Biochemist: The target is a DUF370 domain-containing protein from candidate bacterial phyla: MKTLHIGQGVFFGEHEVIGIFSSISLNSDFLEKMKEERKIRNESEKQKSLALIDKKGKVLLYFSRINAGSLIKRITE

The starting antibody Fv, numbered sequentially along each chain, is: VH: EVQLLESGGGLVQPGGSLRLSCAASGFTFSSYNMNWVRQAPGKGLEWVSSIYEGNGNTYYADSLKGRFTISRDNSKNTLYLQMNSLRAEDTAVYYCARSELGAFDIWGQGTLVTVSS VL: QSVLTQPPSASGTPGQRVTISCTGTSSNDGVWLFASWYQQLPGTAPKLLIYGRGLRASGVPNRFSGSKSGTSASLAISGLRSEDFADYYCGTWDYIKNRYVFGGGTRLEIK

This is the structural model for those sequences.
């Protein structure tokens, strides 16, 4: 089974990754809601991308300093 | 209820201009990236343009650069598409769409633009 | 502009499972593997089914799912129903070229 490394030693199985997005594609209301629900991980100011992760039905957002194109290549290789 | 309502479509001659409007309600319009997508009769979906909520960056399909301009007025909750130098191949239903997670999660009903002599 | 490749048509019988594929060209560099999926019923606006690969939009039944099959994105519809007759599009934002791309669409017939 392939894994995705999103930087800073954080890994997920391919089956857990349900989306990869550039940070530029996010909107303020969505981010605020996820923060209120405490679903954000690895938050920092210099994010380039995020991965949507399904942990047994719970959706979490993991930020990454790796751009979305590079993350996608990692999972496709 | 989240709603998008397009207007401004109609019959126009080649070389003419139209401005489409999309009225948004039921959400914080200024917090969302907004988009135009068109569909020629009997054809598939074609992305036209996007405008982002933050710094207002705009993006256009390569074939449309220079003729179409996307804009927004956040005080009026309205998205616009200015279409100049219209051609027959621009005949389509034009949809207004909201983005979430890079996808178009809310669509209007569309407005028909017909470019014909 | 690049077009994501979908089969122009698909068919299935009620109760069965059908998949619809979506594959990009080299200019899309694999972004289509996280394509979103849209349903367009005859005479209506498109409706989002799936964000990215695996997140269903609100109100979408769990018989709709997105996945990866080899180097293609796939939409799966299980428990096929007559109301699933529609055109289906994949779409993705190309973050390298800063443009959105739709597939050509797949007409799903129920028989």

Structural biologist: All structures and outcomes here are computed predictions rather than measurements.

Biochemist: What does VH Ser31Val + VL Arg53Lys + VL Gly54Lys do? The serine hydrogen-bonds to target Asp29, and both VL residues make backbone hydrogen bonds with target Ile18.

Structural biologist: Predicted binding is essentially unchanged, so the starting design stays. VL Lys54 gains a salt bridge to target Asp54, perhaps offset by hydrogen bonds lost there and at VH 31.

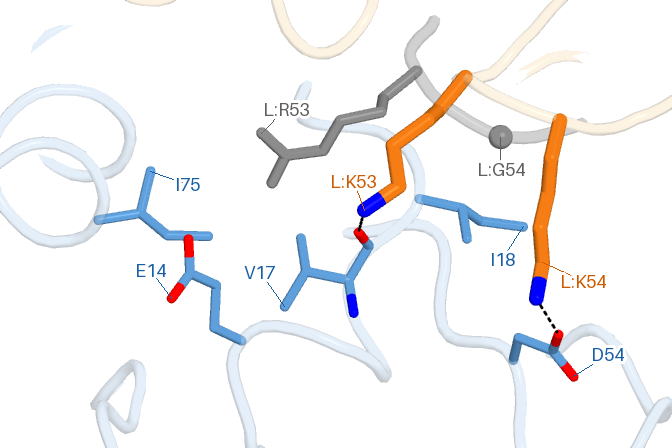
VL Arg53Lys + Gly54Lys near target Ile18 and Asp54, with old side chains gray, new ones orange and target residues blue. The close-ups each come from a single predicted structure, whose polar contacts are dashed; some don't hold up in repeat predictions, and the text doesn't count them.

Biochemist: And VH Ser31Thr + VH Gly102Asp + VL Arg53Ala? The glycine only grazes target Ser25.

Structural biologist: Predicted affinity is much higher, making this the best design so far. VH Asp102 hydrogen-bonds to target Ser25 and rests against Phe21, while VL Ala53 keeps its backbone bond. Filling the space beside Ser25 with a hydrogen-bond acceptor plausibly helps, though no mutation is tested alone.

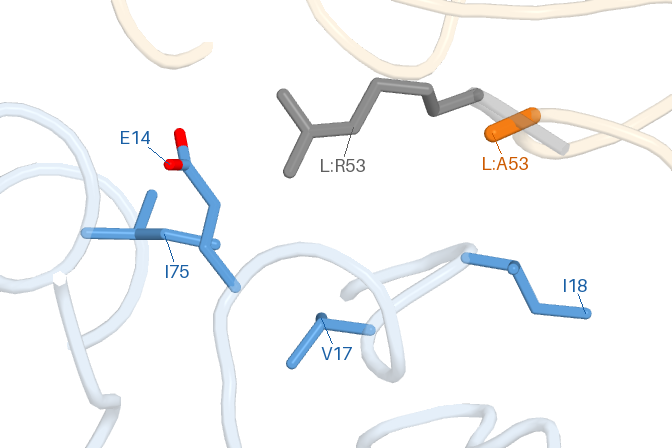
VL Arg53Ala near target Val17 and Ile18.

Biochemist: What about VH Gly54Lys + VH Glu100His + VL Ile96Ser? The glycine has no steady contact, the glutamate meets target Asn27 and Phe30, and the isoleucine touches target Lys73.

Structural biologist: Predicted binding is improved, and all three carry forward. VH Lys54 hydrogen-bonds to target Leu26's backbone, VH His100 keeps only the Phe30 contact, and VL Ser96 disengages. Histidine may suit that aromatic neighbor better than a carboxylate does.

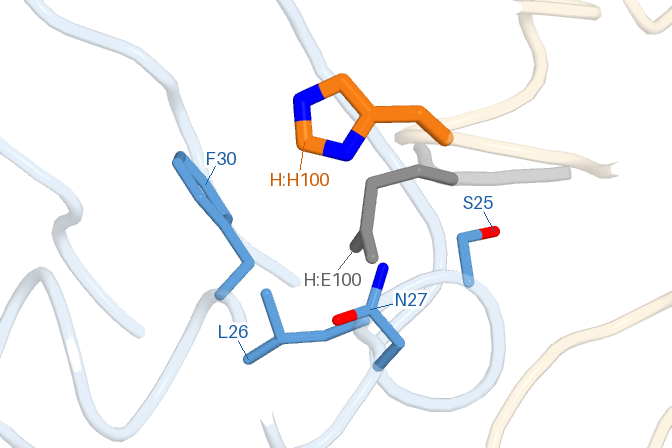
VH Glu100His near target Asn27 and Phe30.

Biochemist: VH Glu53Ala + VL Val31Ser + VL Trp32Tyr changes three residues currently without steady contacts. What happens?

Structural biologist: It is computed to be favorable and becomes the best design so far. VL Ser31 touches target Lys73, while VL Tyr32 hydrogen-bonds to target Glu14 and lies against Ile75. A ring bearing a hydroxyl may suit this mixed polar and hydrophobic patch.

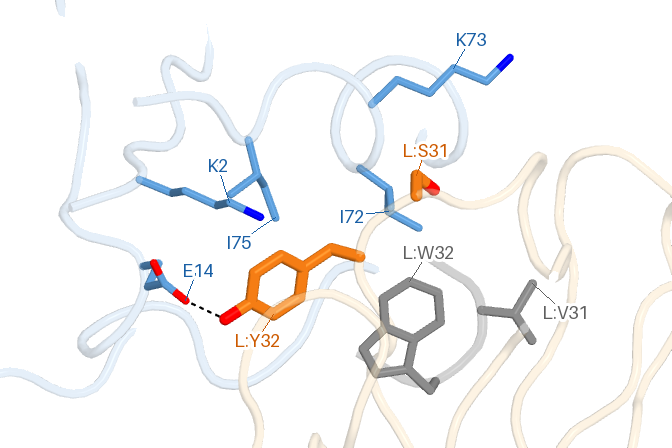
VL Val31Ser + Trp32Tyr near target Glu14, Lys73 and Ile75, with the old binder overlaid on the new pose.

Biochemist: And VH Lys54Arg + VH Asp102Asn + VL Asn28Asp? The lysine now lacks a steady partner, the aspartate holds target Phe21 and Ser25, and the asparagine brushes target Ile72 and Lys73.

Structural biologist: It scores below the best design so far. VH Asn102 keeps both contacts, but VL Tyr32 loses target Glu14. That loss, or the missing charge at VH 102, may matter.

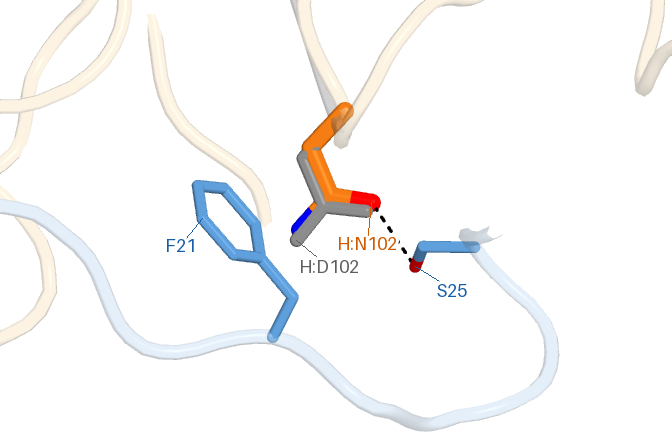
VH Asp102Asn near target Phe21 and Ser25.

Biochemist: How about VH Asn55Leu + VH Asp102Tyr + VL Ser31Phe? Besides that aspartate, it replaces residues brushing target Ile24 and touching Lys73.

Structural biologist: Predicted affinity is much lower, so it is dropped. VH Tyr102 touches target Phe21 and Ser25 without the hydrogen bond, and VL Phe31 loses target Lys73. Both sites may prefer small polar side chains.

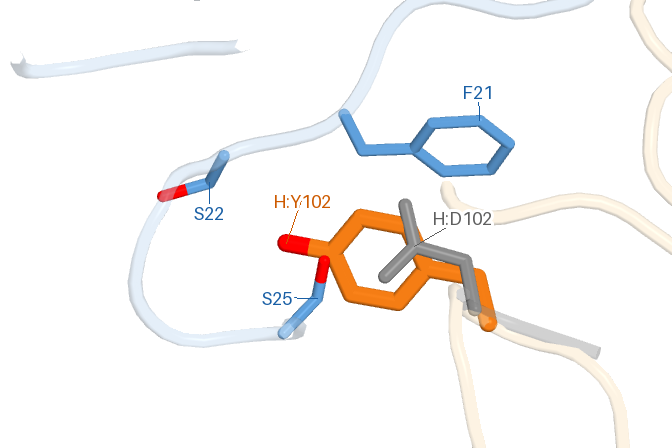
VH Asp102Tyr near target Phe21, Ser22 and Ser25.

Biochemist: What of VH Asn57Ala + VL Lys97Leu + VL Asn98Lys? None of the originals steadily touches the target.

Structural biologist: Predicted binding is about the same, and nothing is kept. The replacements make no steady contact either. VL Tyr32 loses target Glu14 here too, suggesting that bond is dispensable.

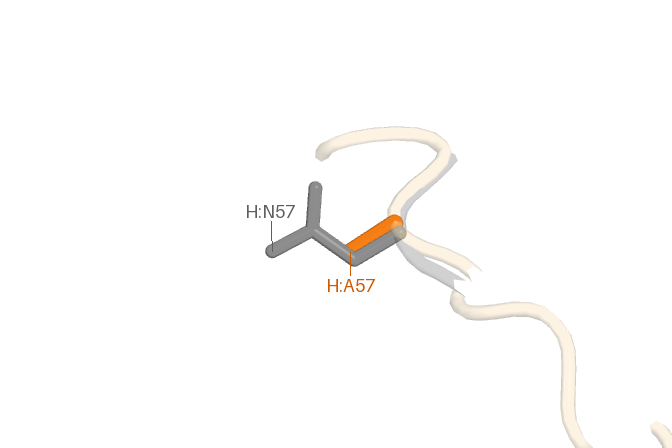
VH Asn57Ala, with no target residue close enough to draw.

Biochemist: And VH Thr31Asn + Tyr32Asn + Asp102Met? The threonine skims target Asn27 and Ser28, while the tyrosine packs against and hydrogen-bonds to target Asn27 and Asp29.

Structural biologist: This is predicted to weaken binding and is set aside. VH Asn31 gains a hydrogen bond to target Ser28, but VH Asn32 loses target Asp29, and VH Met102 loses the Ser25 bond and Phe21 contact. The losses probably outweigh the gain.

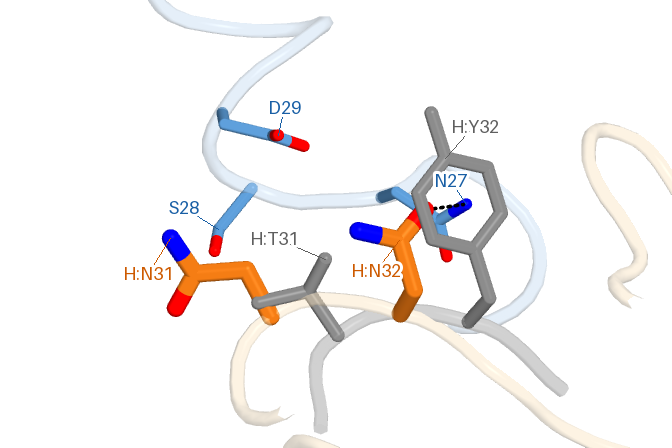
VH Thr31Asn + Tyr32Asn near target Asn27, Ser28 and Asp29.

Biochemist: What about VH Thr31Tyr + Tyr32Lys + Asp102Ile, replacing the same residues?

Structural biologist: Predicted binding is greatly reduced. VH Lys32 forms a salt bridge with target Asp29, but no hydrogen bond with Asn27, and VH Ile102 loses target Ser25. One charge pair apparently cannot replace that polar network.

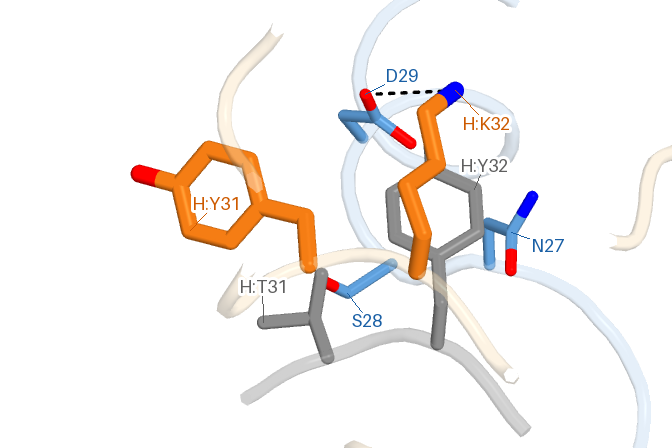
VH Thr31Tyr + Tyr32Lys near target Asn27, Ser28 and Asp29.

Biochemist: And VH Tyr32Gln + Tyr52Ile + Asn55Ile? VH Tyr52 rests against target Ile24, which VH Asn55 just reaches.

Structural biologist: The combination is computed to be unfavorable. Both isoleucines pack against target Ile24, but VH Gln32 keeps only a hydrogen bond to target Asn27. Tyrosine's combination of packing and hydrogen bonding seems hard to replace there.

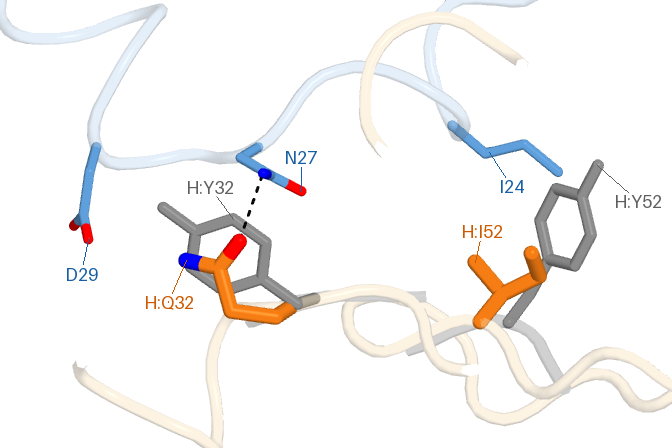
VH Tyr32Gln + Tyr52Ile near target Ile24, Asn27 and Asp29.

Biochemist: How does VH Thr31Leu + VH Tyr52Ile + VL Phe34Gln fare? The phenylalanine covers target Val17 through Ile20, plus Ile72 and Ile75.

Structural biologist: Predicted affinity is lower. VL Gln34 hydrogen-bonds to target Ile20's backbone but touches only Gly19 and Ile20, probably leaving this hydrophobic patch poorly covered.

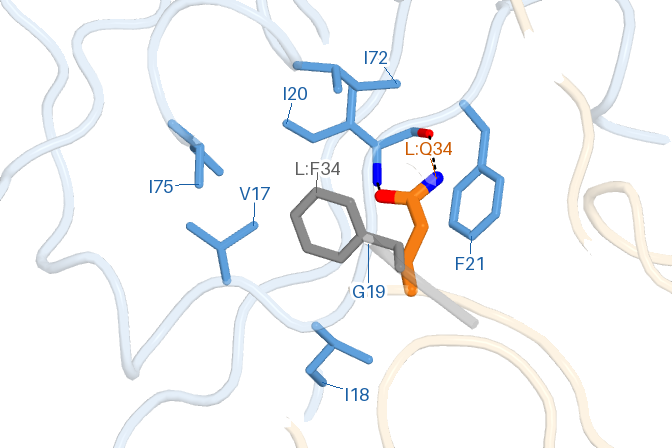
VL Phe34Gln near target Val17, Ile20, Ile72 and Ile75.

Biochemist: And VH Thr31Gln + VH Ser99Asn + VL Tyr95Ser? The serine grazes target Asn27. The tyrosine contacts target Phe21, Ser22, Ala68 and Ile72, hydrogen-bonding to Ser22's backbone.

Structural biologist: It scores far below the best design so far. VL Ser95 merely brushes target Gly69, and VH Asp102 loses its bond to target Ser25. Serine is likely too short to bridge the target's strand and helix.

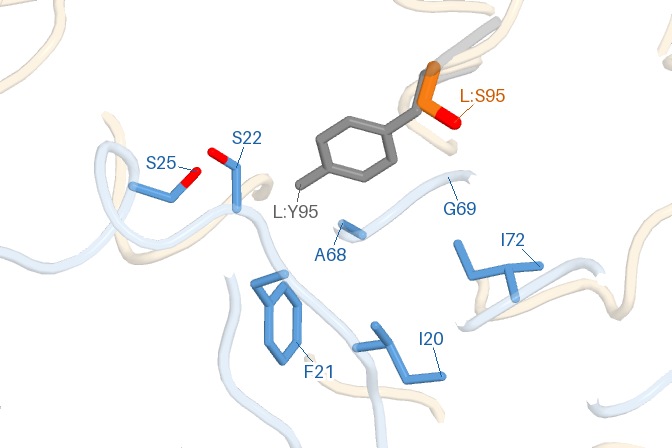
VL Tyr95Ser near target Phe21, Ser22, Ala68 and Ile72.

Biochemist: What about VH Asn55Tyr + VH Leu101Tyr + VL Phe34Glu? The leucine sits among target Phe21, Leu26, Phe30 and Leu52.

Structural biologist: Predicted binding is sharply reduced, and the pose changes, with VH Tyr101 now against target Glu43 and Glu45. Extra bulk at one hydrophobic patch and a charge at the other may disrupt the original fit.

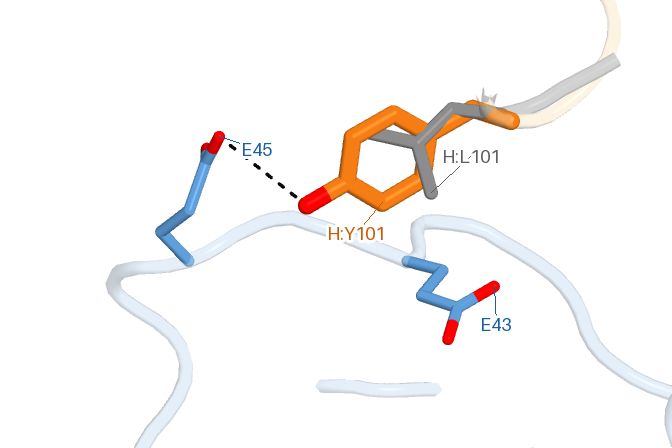
VH Leu101Tyr near target Glu43 and Glu45, with the old binder overlaid on the new pose.

Biochemist: VH Asn55Lys + VL Phe34Tyr + VL Tyr95Leu changes both rings touching target Ile72. What follows?

Structural biologist: It is predicted to weaken binding. VL Tyr34 retains most contacts, whereas VL Leu95 keeps only target Ala68, making it the likelier cause.

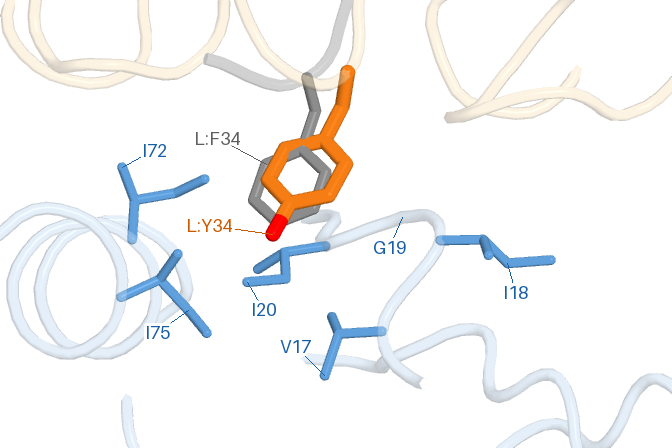
VL Phe34Tyr near target Val17, Ile20, Ile72 and Ile75.

Biochemist: And VH Thr31Asn + VL Leu55Tyr + VL Tyr95His? The leucine lies against target Ile18 and Val59.

Structural biologist: Predicted affinity is lower. VL Tyr55 trades target Ile18 for Leu52. VL His95 touches the target helix but loses Phe21 and Ser22, again suggesting that tyrosine's reach matters.

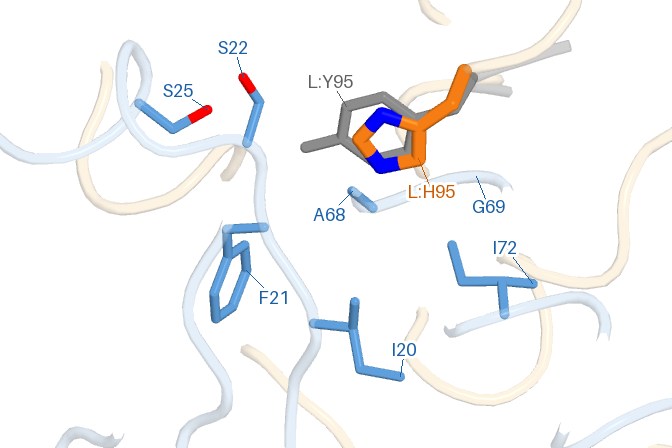
VL Tyr95His near target Phe21, Ser22, Ala68 and Ile72.

Biochemist: Which design is best overall?

Structural biologist: The fourth, which scores far above the start and has a confidently predicted interface. It carries VH Ser31Thr + Glu53Ala + Gly54Lys + Glu100His + Gly102Asp and VL Val31Ser + Trp32Tyr + Arg53Ala + Ile96Ser: VH: EVQLLESGGGLVQPGGSLRLSCAASGFTFSTYNMNWVRQAPGKGLEWVSSIYAKNGNTYYADSLKGRFTISRDNSKNTLYLQMNSLRAEDTAVYYCARSHLDAFDIWGQGTLVTVSS VL: QSVLTQPPSASGTPGQRVTISCTGTSSNDGSYLFASWYQQLPGTAPKLLIYGAGLRASGVPNRFSGSKSGTSASLAISGLRSEDFADYYCGTWDYSKNRYVFGGGTRLEIK

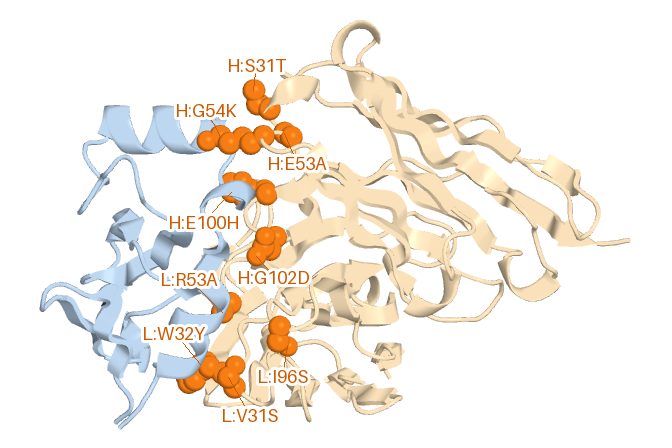
The final complex, with the target pale blue, the binder pale orange and mutated side chains as orange spheres.

Biochemist: So what does this target want from a binder?

Structural biologist: The predictions favor two hydrophobic anchors: VH Leu101 among target Phe21, Leu26 and Phe30, and VL Phe34 over target Val17 through Ile20. They also favor tyrosines that both pack and hydrogen-bond, at VH 32 facing target Asn27 and Asp29, and at VL 95 spanning target Ser22 and Ala68. At VH 102 they prefer aspartate, a short, charged acceptor for target Ser25.

They disfavor bulky or nonpolar residues at VH 102, replacing either tyrosine, adding polarity at VL 34 and enlarging VH 101. Because the mutations come in groups, each preference remains an inference.